Interviewer: A tryptophan sits on a strand of our target, a Streptomyces cellulose binding domain-containing protein, facing a 75-residue helical minibinder.

The target sequence is: AQQDPDCTASFRTVSSWQGGFQGEVTVTNAPSGASSGWTATVVPPAGARLTQVWDGTLATTADGRATVSNASWNGTLEPGASVTFGFLAATSGQVGEPAATVTCAATAGES

The starting binder is: SNYIEPEAAARILKGLKKILKQGQADEELIEMTRLIIENIREQVEREGDPELEELLEEFEELLEEIERAVAEARN

Structure prediction before any mutation:
Amino acid sequence: AQQDPDCTASFRTVSSWQGGFQGEVTVTNAPSGASSGWTATVVPPAGARLTQVWDGTLATTADGRATVSNASWNGTLEPGASVTFGFLAATSGQVGEPAATVTCAATAGES
Amino acid sequence: SNYIEPEAAARILKGLKKILKQGQADEELIEMTRLIIENIREQVEREGDPELEELLEEFEELLEEIERAVAEARN
């Protein structure tokens, strides 16, 4: 099915503690062309929210979803290249291994 | 069920340092860093992990840096 062929995103949980966790997202540009920018959408588990992001710029929407845009220095990706950003999320103290859903979008670039 | 591998703790530490370098430390980061420290300290007391104990000292030093940065931003 046709989705967003310009990039893919993956998530992993780096560590967790009572009250929060650290996640890492890798955005991989499509092999067909360079990008001039990227965004990722991170949907944390219910009751969690992103509080801090590095290597990207955090924006939060009204329903708790988080949008992370490239930093000023890492938005231009060669075909097939990857970038990683990290985040901290606060939780309401619930147990379990949080697994955020991530998607991405990339802006086609010019060289 | 709170178990933090030393490698994972080191990654948290790097993330905190990046947030500080970006000028984005705030009171919420102070609270989160204290919470992380509490979890690590409890684990060190329970299990006696020397590698994690050394990392704990780094977290405590970083917390002081974060607190100073937040104080300076307010004044």

How do they meet?

Designer: That tryptophan, target W17, is contacted by binder helices 1 and 2. Helix 1 also reaches target Q52 and W54. All structures and effects here come from computation, not from experiment.

Interviewer: Each mutant is compared with the incumbent, the best design so far. What about E5P with I19F? Binder E5, in a loop, has no lasting target contact, while I19 in helix 1 rests against target Q52 and W54.

Designer: The pair is computed to be favorable and becomes the incumbent. P5 grazes target S15, F19 meets target Q52 and V53, and binder L16 and M32 reach target L88. Better nonpolar packing may be responsible, but neither edit is isolated.

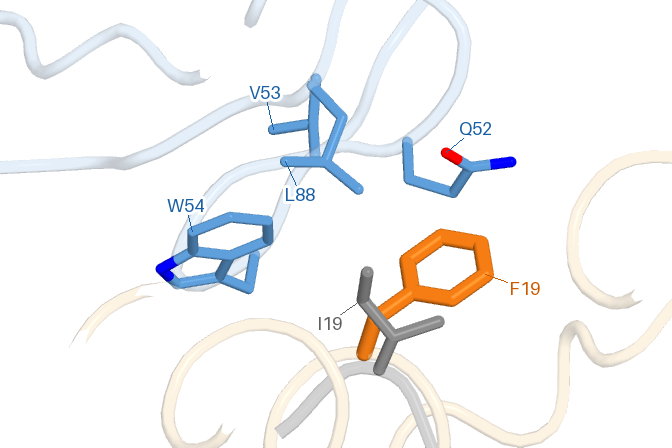
I19F beside target Q52, V53, W54 and L88, with the old side chain gray, the new one orange and target residues blue. Here and below, any dashes link polar atoms that lie close in one sampled model; the text counts only contacts that most of the models share.

Interviewer: And N39D? Binder N39, in helix 2, touches target W17 and hydrogen-bonds to the backbone of target Q18.

Designer: Predicted binding is reduced. D39 keeps the tryptophan contact but loses the bond, perhaps because aspartate cannot donate a hydrogen as asparagine does.

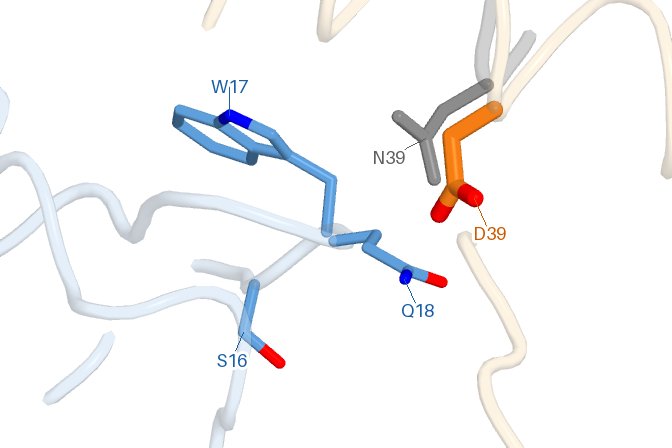
N39D near target S16, W17 and Q18.

Interviewer: Binder I12, in helix 1, lies against target W17 and Q22, with a backbone hydrogen bond to the latter. What does I12Y do?

Designer: It is predicted to destabilize the complex severely, and the binder cannot be placed reliably. Tyrosine is probably too bulky for this spot.

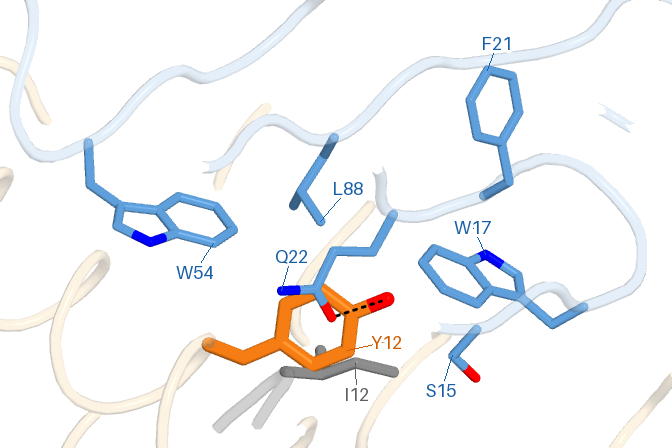
I12Y among target W17, Q22, W54 and L88.

Interviewer: Suppose we combine L16F and F19M. Binder L16 touches target L88, and F19 touches target Q52 and V53.

Designer: That mutant comes out behind. F16 spreads across target Q52, W54 and L88, while M19 keeps only Q52. Binder R11 leaves target V14, and I12 loses its backbone bond, so the exchange of bulk may shift helix 1.

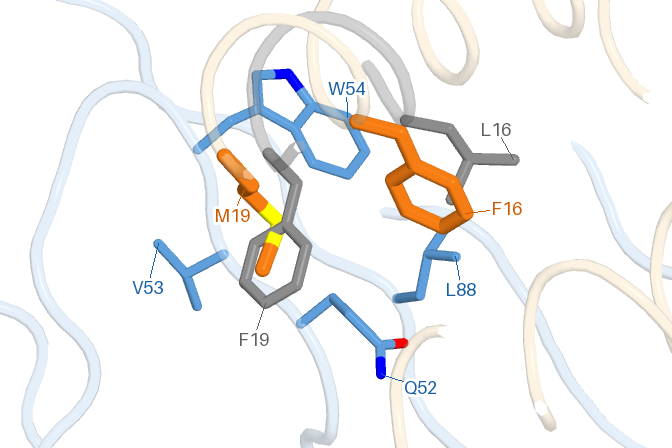
L16F and F19M by target Q52, V53, W54 and L88.

Interviewer: How about L35I with N39M? Binder L35 contacts target W17 and G19, a helical turn from N39 and its bond to target Q18.

Designer: Together they are computed to be unfavorable. I35 only brushes target W17 and Q18, and M39 touches W17 without the hydrogen bond. Either loss could account for it.

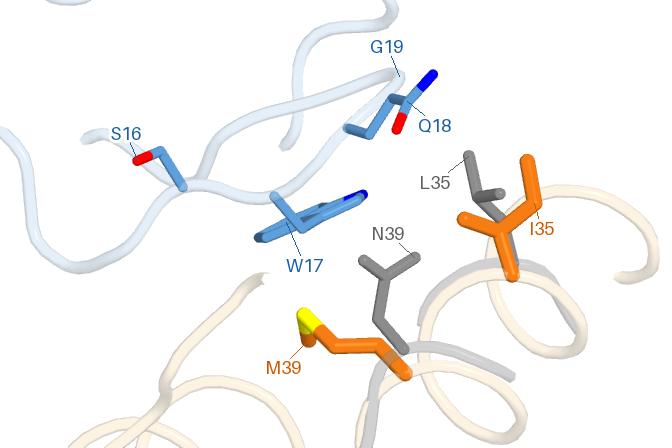
L35I and N39M near target W17, Q18 and G19.

Interviewer: What if I12Y, at the spot by target W17 and Q22, is paired with G15V? Binder G15 just skims target W54.

Designer: Predicted binding is greatly reduced. Y12 meets target W17 and L88, and V15 meets target W54, but binder Q22 loses its bonds to the backbone of target V53 and D55. Since I12Y does so poorly alone, valine's share is unclear.

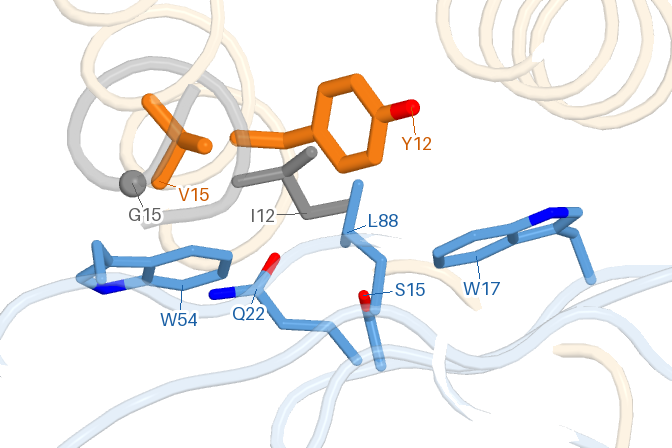
I12Y and G15V with target W17, Q22, W54 and L88.

Interviewer: Binder E28, in helix 2, touches target T51 and forms a salt bridge with target R49. How does E28R fare?

Designer: It comes out behind. R28 gives up both and merely grazes target Q52. Putting a positive charge near an arginine is the likely cost.

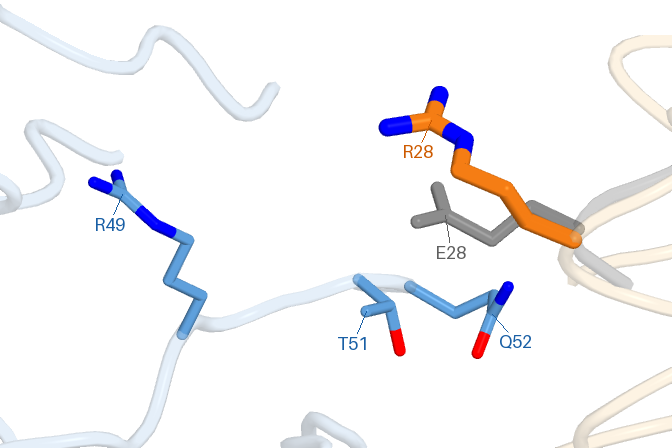
E28R near target R49, T51 and Q52.

Interviewer: And F19T, replacing the ring that lies against target Q52 and V53?

Designer: The edit is computed to be strongly unfavorable. T19 hydrogen-bonds to target Q52, but the binder loses hydrogen bonds to target Q22 and V53. This polar, branched side chain may pull helix 1 out of position.

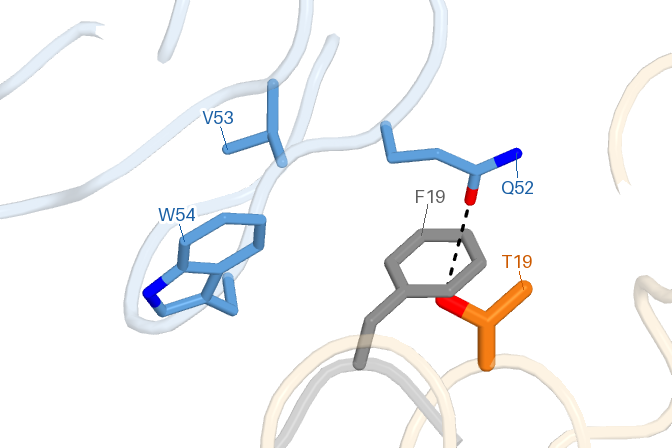
F19T beside target Q52, V53 and W54.

Interviewer: Consider F19R with N39E, changing that same ring and the asparagine bonded to target Q18.

Designer: The mutant falls far behind in the prediction, with no dependable binding arrangement. Charges may be unwelcome near the target's tryptophans, though there are no contacts to confirm that.

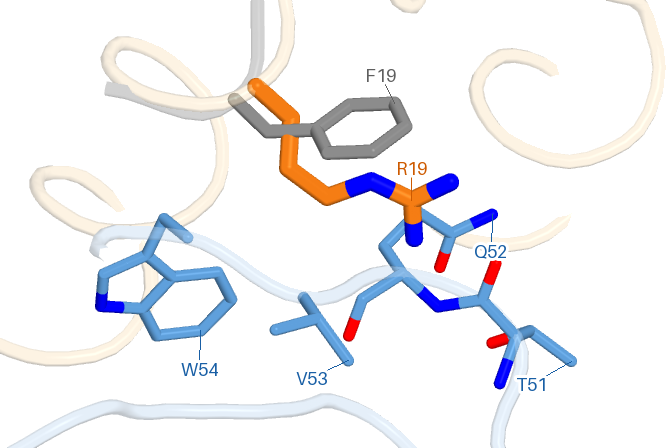
F19R, overlaid on the earlier pose, by target T51, Q52, V53 and W54.

Interviewer: What of A8G with K17R, both in helix 1? Binder A8 lightly touches target V14, S15 and Q22, and K17 has no regular partner on the target.

Designer: They are predicted to stabilize the complex, and both are carried forward. The G8 backbone hydrogen-bonds to target Q22, while R17 stays out of contact. Binder Y3 pairs backbone to backbone with target S16, and binder I4 and P5 settle against target S15 and V14. Removing a methyl may let the N-terminal loop approach the strand, although the edits are not separated.

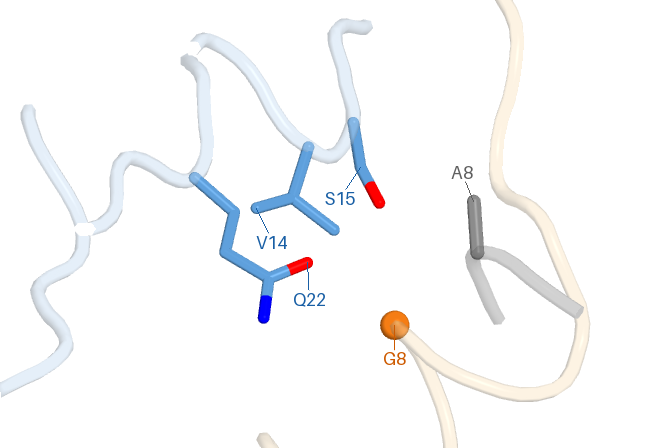
A8G beside target V14, S15 and Q22.

Interviewer: Back at the binder glycine skimming target W54, what does G15K do?

Designer: Predicted binding is sharply reduced. K15 lies against target W54 and forms a salt bridge with target D55, but binder K18 loses its own bridge to D55, and binder L16 leaves target Q52 and L88. The long, charged side chain may simply displace an existing partner.

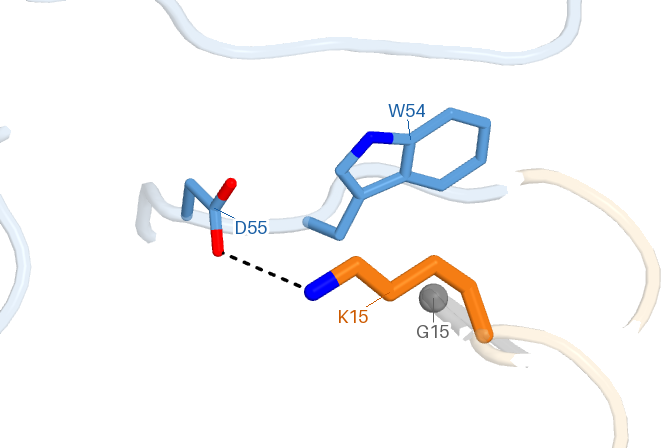
G15K with target W54 and D55.

Interviewer: Take E28F with M32K. Binder E28 contacts target R49 and T51, and M32 spans target W17, L88 and A90.

Designer: This pair is computed to be highly unfavorable, and the binder's position becomes uncertain. Lysine on a nonpolar patch is a plausible cause, but the glutamate's salt bridge is removed too.

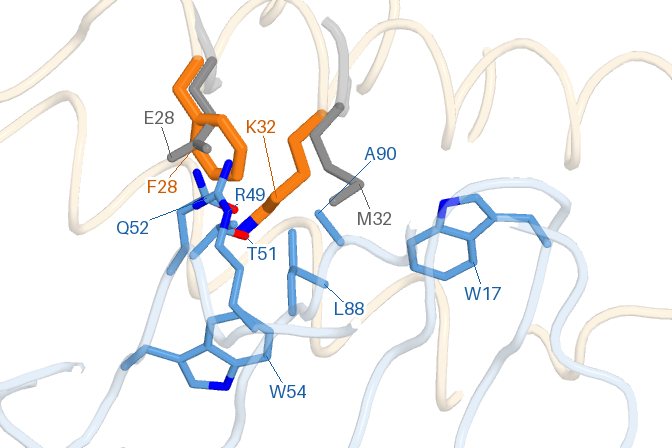
E28F and M32K, overlaid on the earlier pose, near target W17, R49, T51, L88 and A90.

Interviewer: At the binder's tip, the S1 backbone hydrogen-bonds to target S16. What about S1E?

Designer: It comes out behind. E1 makes only glancing contact with target S16. A larger, charged residue may keep the chain end from lying close enough to bond.

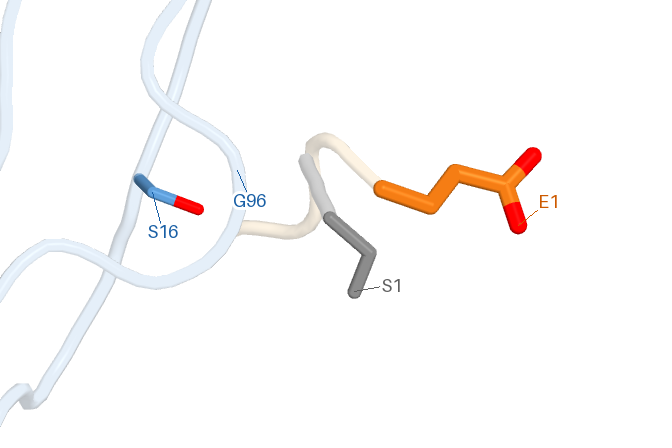
S1E near target S16 and G96.

Interviewer: And G15N, at the glycine with that faint contact to target W54?

Designer: Predicted binding is improved, making this the incumbent. N15 rests against target W54, and binder R11 and F19 join it there, though binder L16 leaves target Q52 and L88. A compact, neutral amide seems to cover the ring without lysine's length or charge.

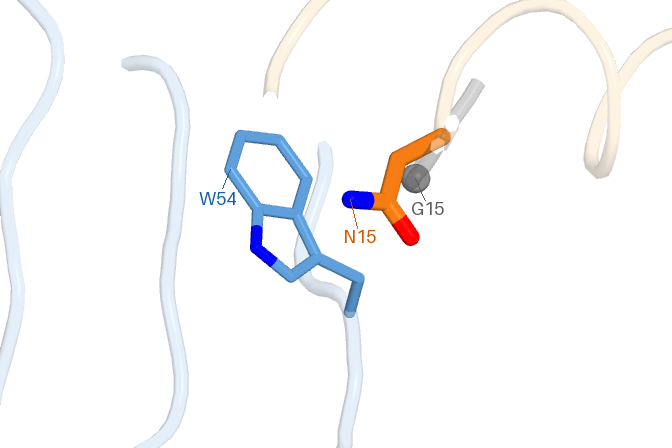
G15N beside target W54.

Interviewer: Binder I36 and N39 both touch target W17, and N39 bonds to target Q18. What happens with I36W and N39V?

Designer: They are predicted to destabilize the complex greatly, leaving no trustworthy placement. The added tryptophan could crowd the target's own, and valine cannot supply the side-chain hydrogen bond.

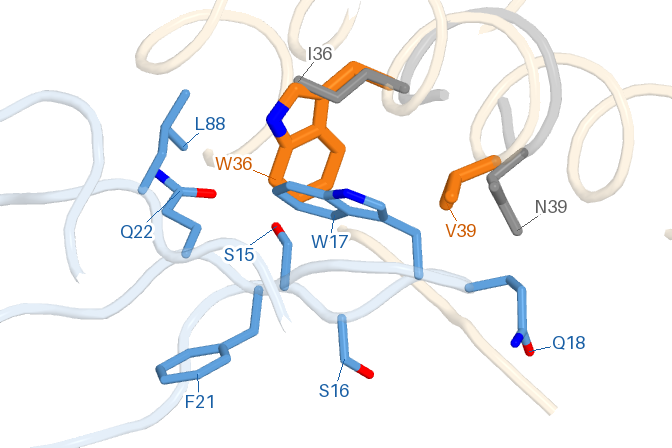
I36W and N39V, overlaid on the earlier pose, near target W17, Q18, Q22 and L88.

Interviewer: Binder I12 now sits among target W17, Q22 and L88. How does I12L compare?

Designer: It is computed to be unfavorable. L12 keeps those neighbors and adds target W54, but binder R11 loses W54 and binder M32 loses target L88. Branching shape appears to matter even at equal size.

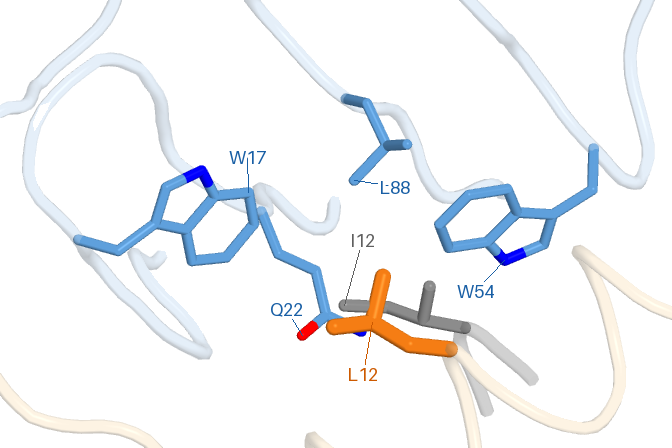
I12L among target W17, Q22, W54 and L88.

Interviewer: What about changing that same isoleucine with I12T, alongside E28L? Binder E28 now contacts only target T51.

Designer: The mutant ends up far behind in the prediction. T12 hydrogen-bonds to target S15 and Q22 but leaves W17 and L88, while L28 still touches target T51. The binder's N-terminal bonds to target S16 also vanish. The polar bonds probably cannot replace the nonpolar fit, though E28L may contribute.

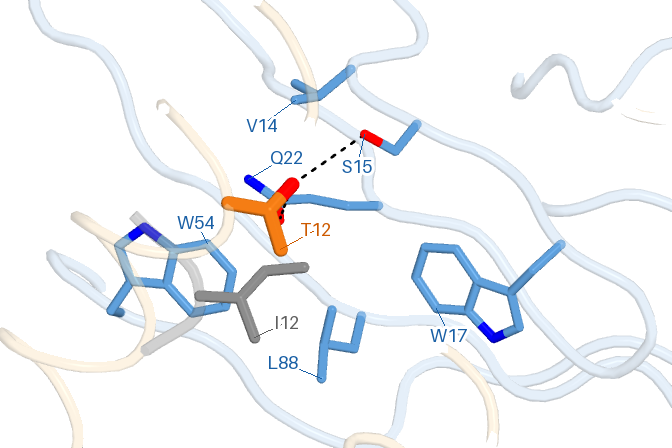
I12T among target S15, W17, Q22 and L88.

Interviewer: And Y3R with N15G? The binder's Y3 backbone pairs with target S16, and N15 covers target W54.

Designer: Predicted binding is reduced. R3 has no lasting contact, binder S1, I4 and P5 lose contacts along the strand, and G15 only skims target W54. Undoing G15N could suffice, so the arginine's effect is uncertain.

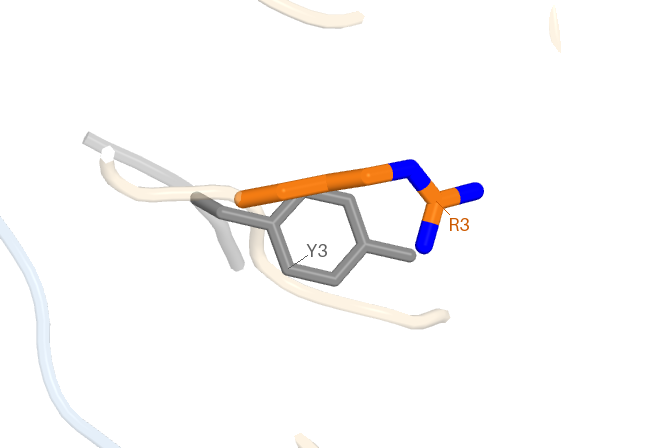
Y3R, with the old binder overlaid on the new pose and no target residue close enough to draw.

Interviewer: Consider R11G with F19G. Binder R11 forms a salt bridge with target E24 and touches target W54, while F19 contacts target Q52, V53 and W54.

Designer: Predicted binding is essentially unchanged, so the incumbent stays. Neither glycine holds a contact, but binder L16 regains target Q52 and L88, and binder N2 meets target S16. That may compensate, though the contacts do not fully explain it. Evidently the poor result of F19T need not come from losing the ring alone.

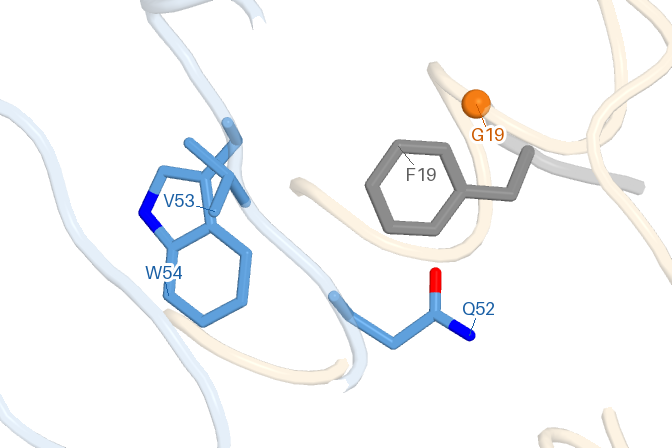
F19G by target Q52, V53 and W54.

Interviewer: Which design is best overall?

Designer: The one carrying E5P, A8G, G15N, K17R and I19F. It comes out far ahead of the start in the prediction, with a confidently modelled interface.

Its sequence is: SNYIPPEGAARILKNLRKFLKQGQADEELIEMTRLIIENIREQVEREGDPELEELLEEFEELLEEIERAVAEARN

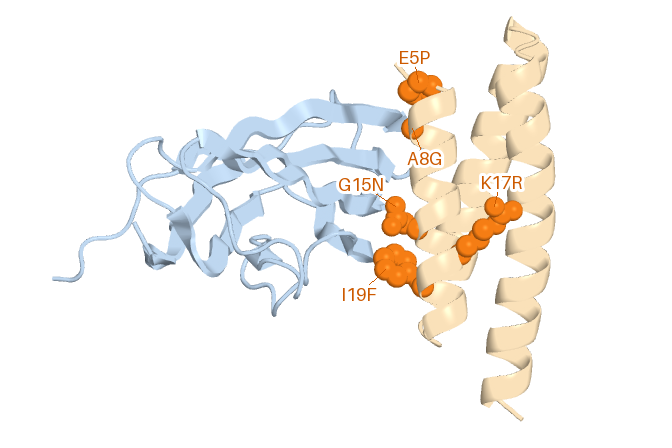
The final complex, with the target pale blue, the binder pale orange and side chains changed from the start as orange spheres.

Interviewer: What does this target want from a binder?

Designer: The predictions favor a fitted nonpolar surface around target W17 and L88, with isoleucine at binder position 12, supported by M32, L35 and I36. At the edge, they favor asparagine at binder 39, bonded to the backbone of target Q18, and a compact neutral amide at binder 15, against target W54. The best design also has glycine at 8 and an N-terminal loop lying along target V14 to W17. Binder R11 and F19 make contacts but can be traded for glycine together at little predicted cost.

The predictions argue against tyrosine or leucine at binder 12, lysine at 15, threonine at 19, arginine at 28, and acids at 1 or 39. Added bulk or charge at 32 and 36 looks risky too, though it appears only in paired edits. A new hydrogen bond or salt bridge is no guarantee of a predicted gain when neighboring contacts are lost.